# Mutating a nanobody against a tRNA methyltransferase

The target is a tRNA (guanine-N(7)-)-methyltransferase from an Acidobacteriota bacterium. The site covers a helical face, an adjoining strand and loops that include the C-terminal tail.

Target sequence: MISRQRTGHRAVTCSQGFCEARLNDLSAGQGVDSLFPIRRPLELEIGCGKGRFIIRSAVAYPDRNFLAVEVARRFHNIALRRANSRQLANLRLLCTDAKFLIRHVLADASLRAVHILFPDPWPKTRHKKRRMLQPDLLHALLRVLEDDGCLHIATDHQEYWEAILVAVAGVPELVRMSRFTLDDRLPVGELGHTNYEVKYRRTGRVINQGTWRRRGRKEKPGEGDSPGR

Starting nanobody (VHH): QVQLVESGGGLAQAGGSLRLSCAASGRTSSIDAMAWFRQPPGKEREFVAAGTWSMSYTYYADSVKGRFTISRDNAKNTVYLQMNSLKPEDTAVYYCAAILSTPPEGSDSSRYWGQGTQVTVSS

Here is the predicted structure of the unmutated complex.
């Protein structure tokens, strides 16, 4: 049921579009920070699905801003409905291509963190080119991650995890961290625990996860993390 | 800590072959992936090849694909880079890297480098 009164056209916009972002809403030169009432450290989820992780994150951390991108309109609409029912000022949802957003919309060093949780594994050999986590995306993320910003990845597909490990191995600016920093934001029953590798979950699948820190831009290029070489 | 020692570099003729070795020691049970990088004269270090520790998955830079092969001796903690059809532009210091799944206790370091081995390819 629509509101009984037309007391505020603003009310319809707030209800339907409060958490919704569109590329046309971005002013030239202002970037995605203009989507939020207060500038805060910004985190991105690529492929947010129905929004469970990003909504929990926005509730748990009101001192941060969250942007989520989902290419599938159906999932985006579900996430948007859920987010709007909570009217979270620090969450915006965008239905667009993630590579376009990263390459052409997001500013340099603008993200505190990037989350890529259970990306589509495209298991058939002829479809693996469709995988989100490829070297080209990883290099694009280096531009938009701030110094010491983090990339969080989780998957229950073992072969894709191995592909991710070799892709990241080729990007020395990404440093594997010993601790997964999403402990309070993961849906316990669906995504597993915040400890490192999870051997078995509800479906009998191994859940692999990791966090990589972007090295600072002033550090020497090509050197490893260990001074011992 | 993981220690890496490269060997097998040297002088080669264009069209020739070399095999680089990277002997890993220390906490090798934590290695997720091994990689080779190279630094040509006057250029920044660049990616060459990587593989999971088991070598079940490998990935190559376009410039070396089909000519170079990363592998590991199953019985040893030694990773190889077989370089065939060498070109003068392959001239560089070659570095082996180990990427750990978990940094050693008390460390933020998850990537370890060898000291490098020189490869020179003459016309």
């Amino acid at each position: 049921m629509i509101s009984r009164q037309r007391t505020g056209h603003r009310a319809v916009t707030c209800s339907q579009g409060f958490c919704e972002a569109r590329l046309n809403d971005l002013s030239a030169g202002q970037g995605v920070d203009s989507l939020f009432p207060i500038r805060r450290p910004l985190e991105l989820e690529i492929g947010c699905g129905k929004g469970r992780f990003i909504i929990r994150s926005a509730v748990a951390y009101p001192d941060r801003n969250f942007l989520a991108v989902e290419v599938a309109r159906r999932f985006h609409n579900i996430a948007l409905r859920r987010a709007n029912s909570r009217q979270l000022a620090n969450l915006r949802l965008l239905c667009t291509d993630a590579k376009f957003l990263i390459r052409h919309v997001l500013a340099d060093a603008s993200l505190r963190a990037v989350h890529i949780l259970f990306p589509d594994p495209w298991p058939k050999t002829r479809h693996k080119k469709r995988r989100m986590l490829q070297p080209d995306l990883l290099h694009a993320l280096l531009r938009v991650l701030e110094d010491d910003g983090c990339l969080h990845i989780a998957t229950d597909h073992q072969e894709y995890w191995e592909a991710i490990l070799v892709a990241v191995a080729g990007v020395p600016e990404l440093v594997r961290m010993s601790r997964f920093t999403l402990d309070d934001r993961l849906p316990v029953g669906e995504l597993g625990h915040t400890n490192y590798e999870v051997k078995y979950r509800r479906t009998g699948r191994v859940i692999n996860q990791g966090t990589w820190r972007r090295r600072g831009r002033k550090e020497k290029p090509g050197e490893g993390d260990s001074p011992g070489r | 800590q993981v220690q890496l020692v490269e060997s097998g570099g040297g002088l080669a003729q264009a069209g020739g072959s070399l095999r680089l070795s990277c002997a890993a020691s220390g906490r090798t049970s934590s290695i997720d992936a091994m990689a080779w990088f190279r630094q040509p004269p006057g250029k920044e270090r660049e990616f060459v090849a990587a593989g999971t520790w088991s070598m079940s998955y490998t990935y190559y830079a376009d410039s070396v694909k089909g000519r170079f092969t990363i592998s590991r001796d199953n019985a040893k903690n030694t990773v190889y880079l077989q370089m065939n059809s060498l070109k003068p532009e392959d001239t560089a210091v070659y570095y082996c890297a180990a990427i750990l799944s978990t940094p050693p206790e008390g460390s933020d370091s998850s990537r370890y480098w060898g000291q490098g081995t020189q490869v020179t390819v003459s016309s």

Numbering is sequential along each chain, without an antibody scheme. All structures and binding changes here were computed, and none was measured at the bench. Each step was compared with the parent, meaning the best design up to that point.

## Step 1: T58M

Thr58, in the binder's CDR2, had no consistent contact with the target. According to the structural model, T58M increased binding, and it became the parent. Met58 only grazed the target's Val166. A longer nonpolar side chain may suit that neighbourhood, but so faint a contact hardly explains the gain.

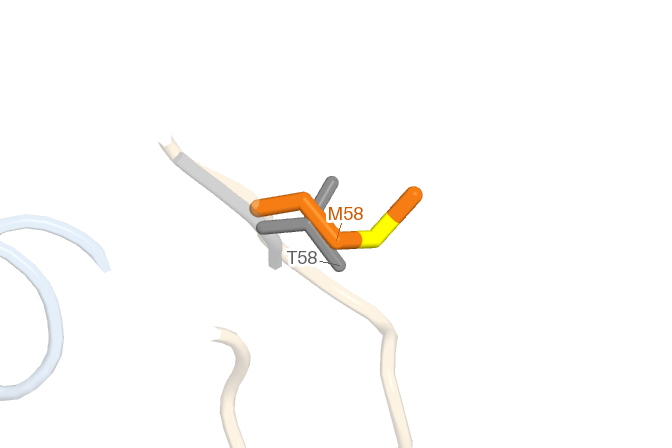
T58M, with the old side chain gray and the new one orange; target residues, blue in these close-ups, are too distant to appear here. The close-ups each come from a single predicted structure, whose polar contacts are dashed; the description keeps to bonds found in a majority of the models.

## Step 2: S110R

Ser110 in CDR3 lay against the target's Arg176 and hydrogen-bonded to its backbone. With S110R, the binder ranked far below the parent in predicted binding, so the mutation was dropped. The model could not place the nanobody reliably. Arginine probably needed more room than was available, and it would have brought positive charge next to Arg176.

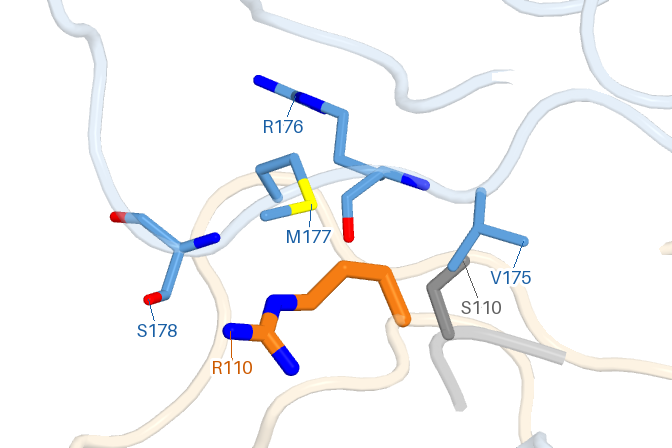
S110R beside target residues Val175, Arg176, Met177 and Ser178.

## Step 3: S56D and P103R

Ser56 in CDR2 hydrogen-bonded to the target's Glu162, while Pro103 in CDR3 rested on target residues Arg176, Met177 and Ser178. The pair was predicted to be strongly affinity-reducing and was discarded. No dependable binding arrangement emerged. Either mutation could have been responsible, since aspartate would face a negative glutamate and arginine would sit near another arginine.

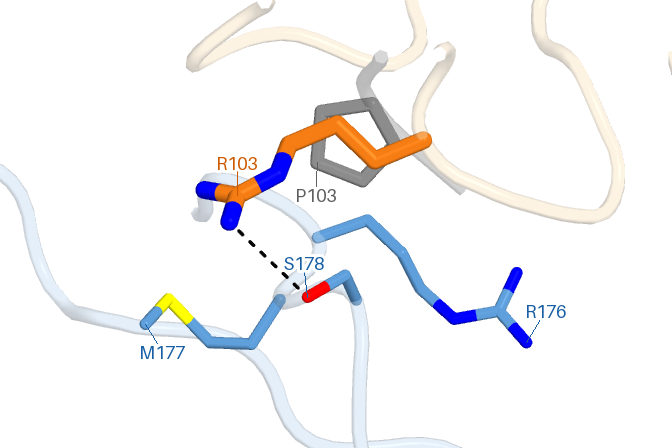
P103R with the target's Arg176, Met177 and Ser178.

## Step 4: S109E

Ser109 in CDR3 just brushed Gly224 in the target's tail. Following S109E, the modelled complex was much more stable, and this design became the parent.

Glu109 formed a salt bridge with the target's Arg215 and packed on Gly222. The binder's Tyr59 and Trp113 also gained contacts with target Val166 and Pro172, respectively, while its Thr52 left Val166. The new charge pair probably outweighed the like charges now near each other: Glu109 by target Glu219, and binder Arg111 by Arg215.

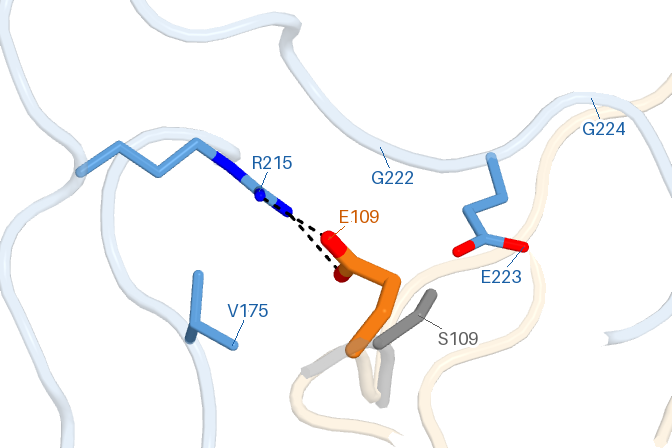
S109E among target residues Val175, Arg215, Gly222, Glu223 and Gly224.

## Step 5: D108V

Asp108 in CDR3 made only glancing contact with the target's Val175 and Arg213. In this binder, D108V reduced predicted binding and was not kept. Val108 made a backbone hydrogen bond to Arg213, but the binder's Trp113 came off target Pro172. That lost packing, or the removal of a negative charge near an arginine, may have cost more than the new bond supplied.

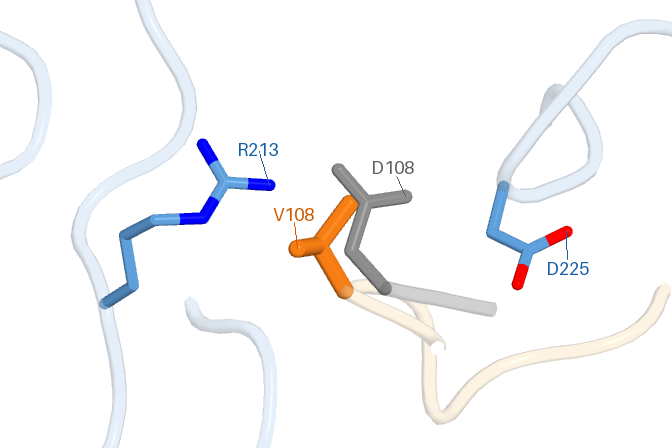
D108V near the target's Arg213 and Asp225.

## Step 6: E109T

The binder's Glu109 paired with target Arg215 and lay against Gly222. With E109T, the binder's modelled hold loosened sharply, so glutamate stayed. Thr109 packed on target Gly224 instead, and the binder's Trp113 lost Pro172, although Thr52 regained Val166. Short and neutral, threonine could not replace the salt bridge, which likely accounted for much of the drop.

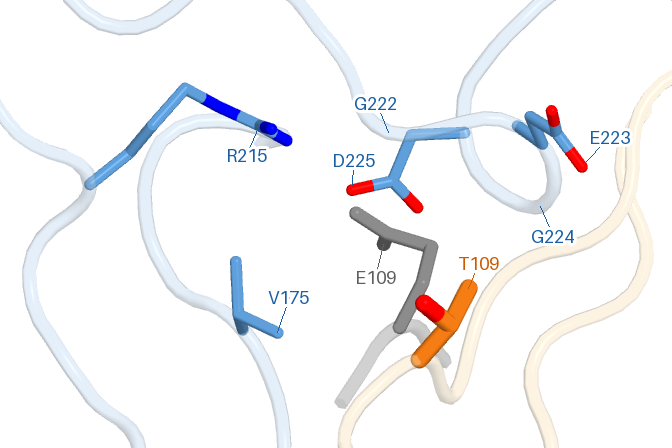
E109T with nearby target residues, including Val175, Arg215 and Gly224.

## Step 7: D32E and E109D

Asp32 in CDR1 packed on the target's Leu165 and formed a salt bridge with Arg176, while Glu109 in CDR3 bridged to Arg215. According to the model, these mutations together greatly decreased binding, and the parent was retained.

Both salt bridges survived. Glu32 kept the old contacts, while Asp109 packed on target Val175 in place of Gly222. The shorter side chain may have forced a less comfortable loop position, but the contacts do not explain so large a loss, and neither mutation was tested alone.

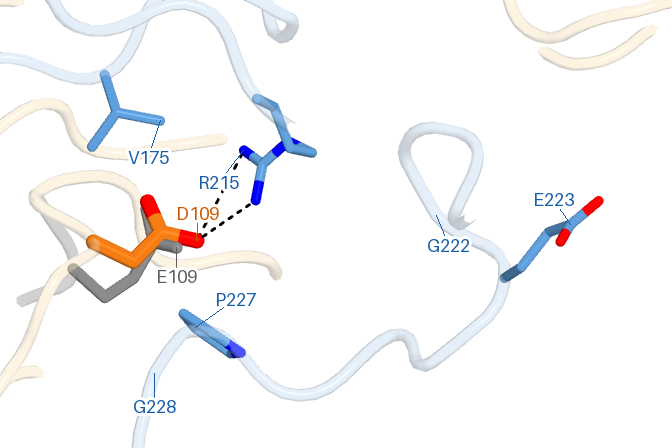
E109D with surrounding target residues, including Val175, Arg215 and Gly222.

## Step 8: R111K

Arg111 in CDR3 hydrogen-bonded to the backbone of target residues Val168, Ala169 and Val171, and packed on Ala169 and Pro172. With R111K, the binder fell far below the parent in predicted binding and was set aside. Its placement on the target became uncertain. Charge alone was apparently insufficient: arginine's flat guanidinium group can reach several backbone carbonyls at a helix end, an arrangement lysine struggles to copy.

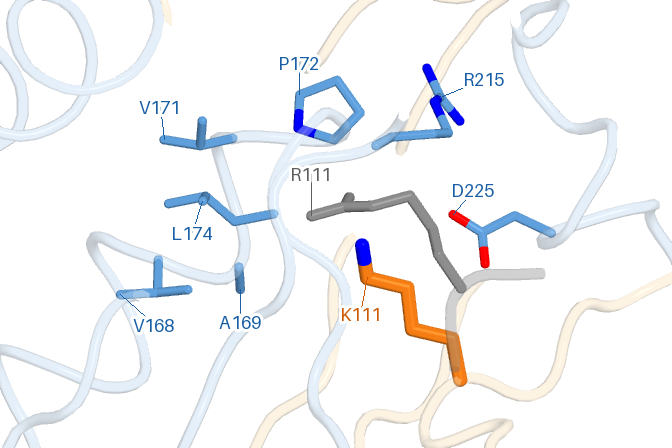
R111K by target residues including Val168, Ala169, Val171 and Pro172.

## Step 9: S56G

Ser56 in CDR2 offered its hydroxyl to the target's Glu162. The prediction for S56G was strongly affinity-reducing, so serine remained. Gly56 made no lasting contact and the nanobody shifted. Its Tyr57 and Tyr59 left target Val166, while Thr52 picked up Val166 and Trp113 met Pro227. The hydrogen bond probably helped position CDR2, and glycine may also have made the loop floppier.

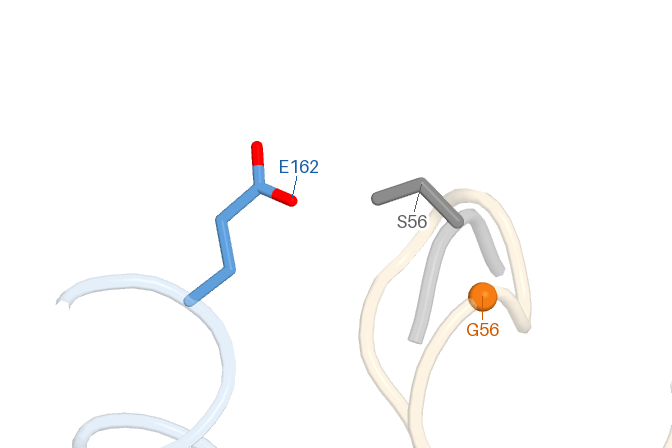
S56G opposite the target's Glu162.

## Step 10: S56F and P103V

The binder's Ser56 bonded to target Glu162, and its Pro103 sat on Met177 and Ser178. Following these mutations, the complex was predicted to be far less stable, and both were dropped. The model found no convincing way to seat the binder. Phenylalanine puts bulk where a hydroxyl had been, and valine lacks proline's backbone restraint, so either could have contributed.

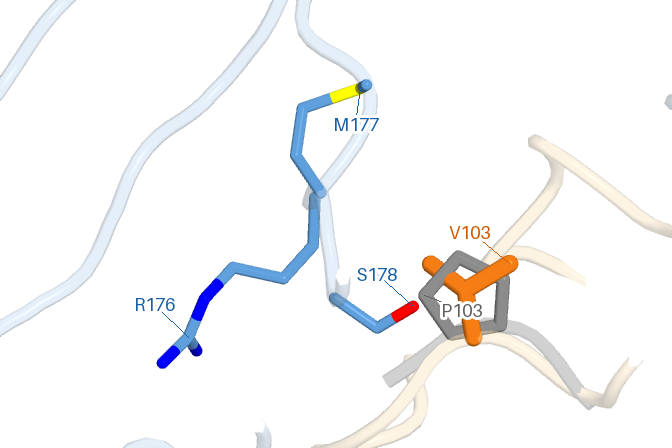
P103V alongside target residues Arg176, Met177 and Ser178.

## Step 11: E109W and S110G

In CDR3, Glu109 engaged the target's Arg215 and Ser110 bonded to the backbone of Arg176. Together, the mutations greatly reduced computed binding and were not carried forward. Trp109 merely skimmed target Val175, Arg176 and Gly224, and Gly110 had no stable contact. The binder moved, its Thr102 losing Ser178 and its Trp113 losing Pro172. Aromatic bulk apparently did not make up for the missing polar interactions, though the two effects cannot be separated.

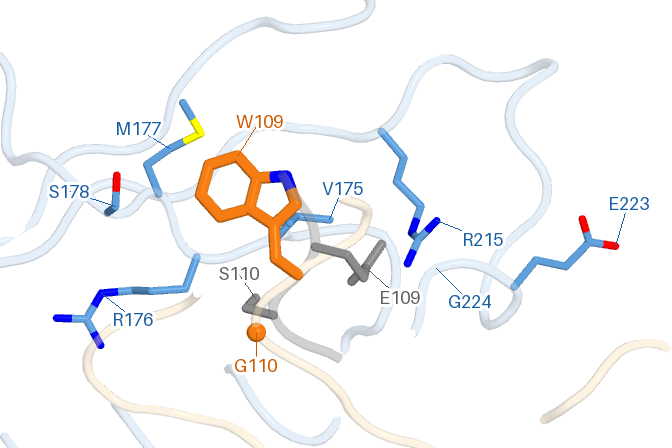
E109W and S110G with target residues including Val175, Arg176, Arg215 and Gly224.

## Step 12: Y57R and R111T

Tyr57 in CDR2 covered the target's Glu159, Glu162, Ala163 and Val166, while Arg111 in CDR3 gripped the backbone at the end of that helix. With this pair, the predicted hold loosened, and the parent stood.

Arg57 gained a salt bridge to Glu159 and kept much of the packing, but it lost Ala163 and approached the target's positive Lys128. Thr111 made no persistent contact. Given step 8, losing Arg111 was a plausible cause, which leaves the value of Y57R alone unknown.

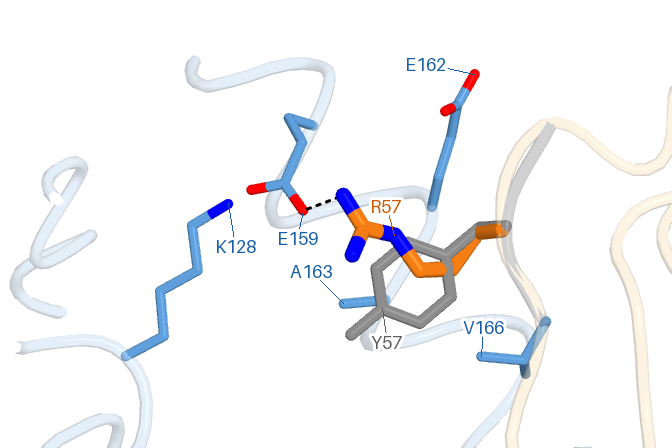
Y57R among target residues Lys128, Glu159, Glu162, Ala163 and Val166.

## Step 13: D32E and T102R

Asp32 in CDR1 contacted the target's Leu165 and Arg176, and Thr102 in CDR3 packed on Ser178. According to the model, the combination increased binding, and it became the parent.

Glu32 and Arg102 kept the same partners. The new contacts were between the binder's framework and the target's tail: Glu44 packed on Arg229, Arg45 hydrogen-bonded to Ser226, and Trp113 packed on Ser226. A small adjustment in fit may have helped, but neither mutation can take individual credit. This result also made E109D the likelier problem in step 7.

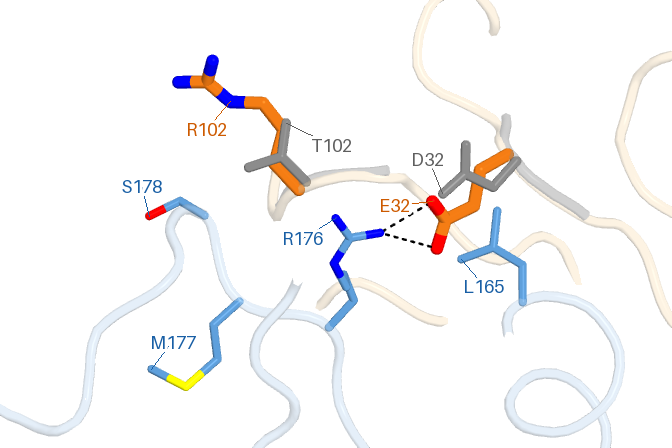
D32E and T102R with target residues Leu165, Arg176, Met177 and Ser178.

## Step 14: P103S

Pro103 in CDR3 packed against the target's Met177 and Ser178. With P103S, the binder ranked below the parent in predicted binding, so proline was kept. Ser103 traded that packing for a hydrogen bond to the backbone of target Arg176. The binder's Glu44 and Arg45 lost their tail contacts, and Glu109 came off Glu223. Proline's ring probably supplied both a snug surface and a useful loop shape.

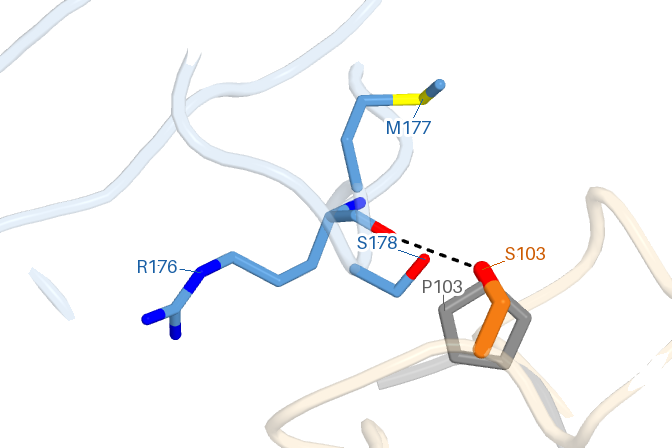
P103S next to the target's Arg176, Met177 and Ser178.

## Step 15: E109Q

The binder's Glu109 bridged to target Arg215 and packed on Gly222 and Glu223. E109Q came out as affinity-reducing in the prediction and was not adopted. Gln109 rested on target Gly224 with no salt bridge, and the tail contacts of binder Glu44 and Arg45 disappeared. Because glutamine is nearly the same size as glutamate, the comparison suggested that the charge itself mattered.

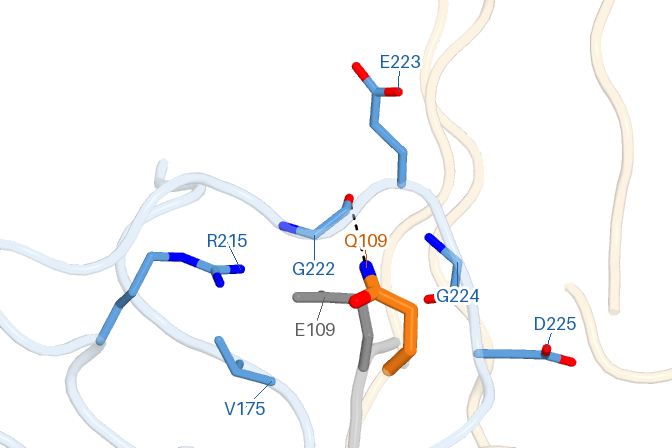
E109Q with target residues including Arg215, Gly222, Glu223 and Gly224.

## What this target wants from a binder

The best design came from step 13 and carried D32E, T58M, T102R and S109E. Its interface was modelled with confidence, and its predicted binding was far better than that of the starting nanobody.

Final sequence: QVQLVESGGGLAQAGGSLRLSCAASGRTSSIEAMAWFRQPPGKEREFVAAGTWSMSYMYYADSVKGRFTISRDNAKNTVYLQMNSLKPEDTAVYYCAAILSRPPEGSDESRYWGQGTQVTVSS

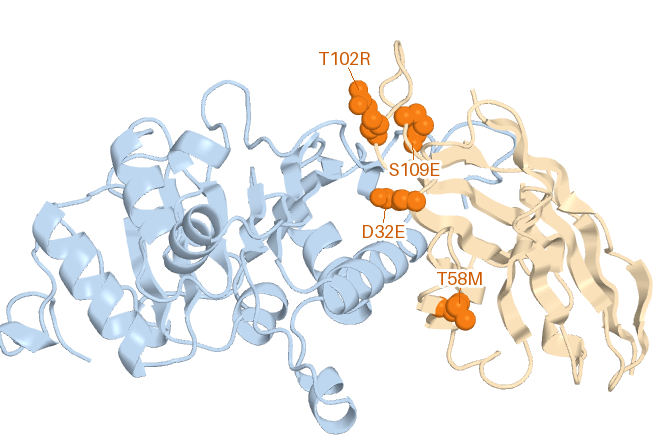
The final complex, with the target pale blue, the binder pale orange and side chains that differ from the start as orange spheres.

In CDR3, the predictions favor glutamate at 109, apparently for both its charge and its reach toward target Arg215. They also favor arginine at 111 for the backbone around Val168 and Ala169, a small hydroxyl at 110 for the Arg176 backbone, and proline at 103 against Met177 and Ser178. Aspartate was preferred to valine at 108.

In CDR2, they favor serine at 56 facing target Glu162, and methionine over threonine at 58. Glu32, paired with target Arg176, and Arg102 were supported only in combination. The binder's Tyr57, Tyr59, Phe37, Phe47 and Trp113 supplied aromatic packing in the model, though none was mutated alone.

The predictions argue against neutralizing position 109, putting a large cation at 110, or removing the hydroxyl at 56. They also caution against assuming that a conservative swap such as R111K is harmless, or that a new hydrogen bond will repay lost packing.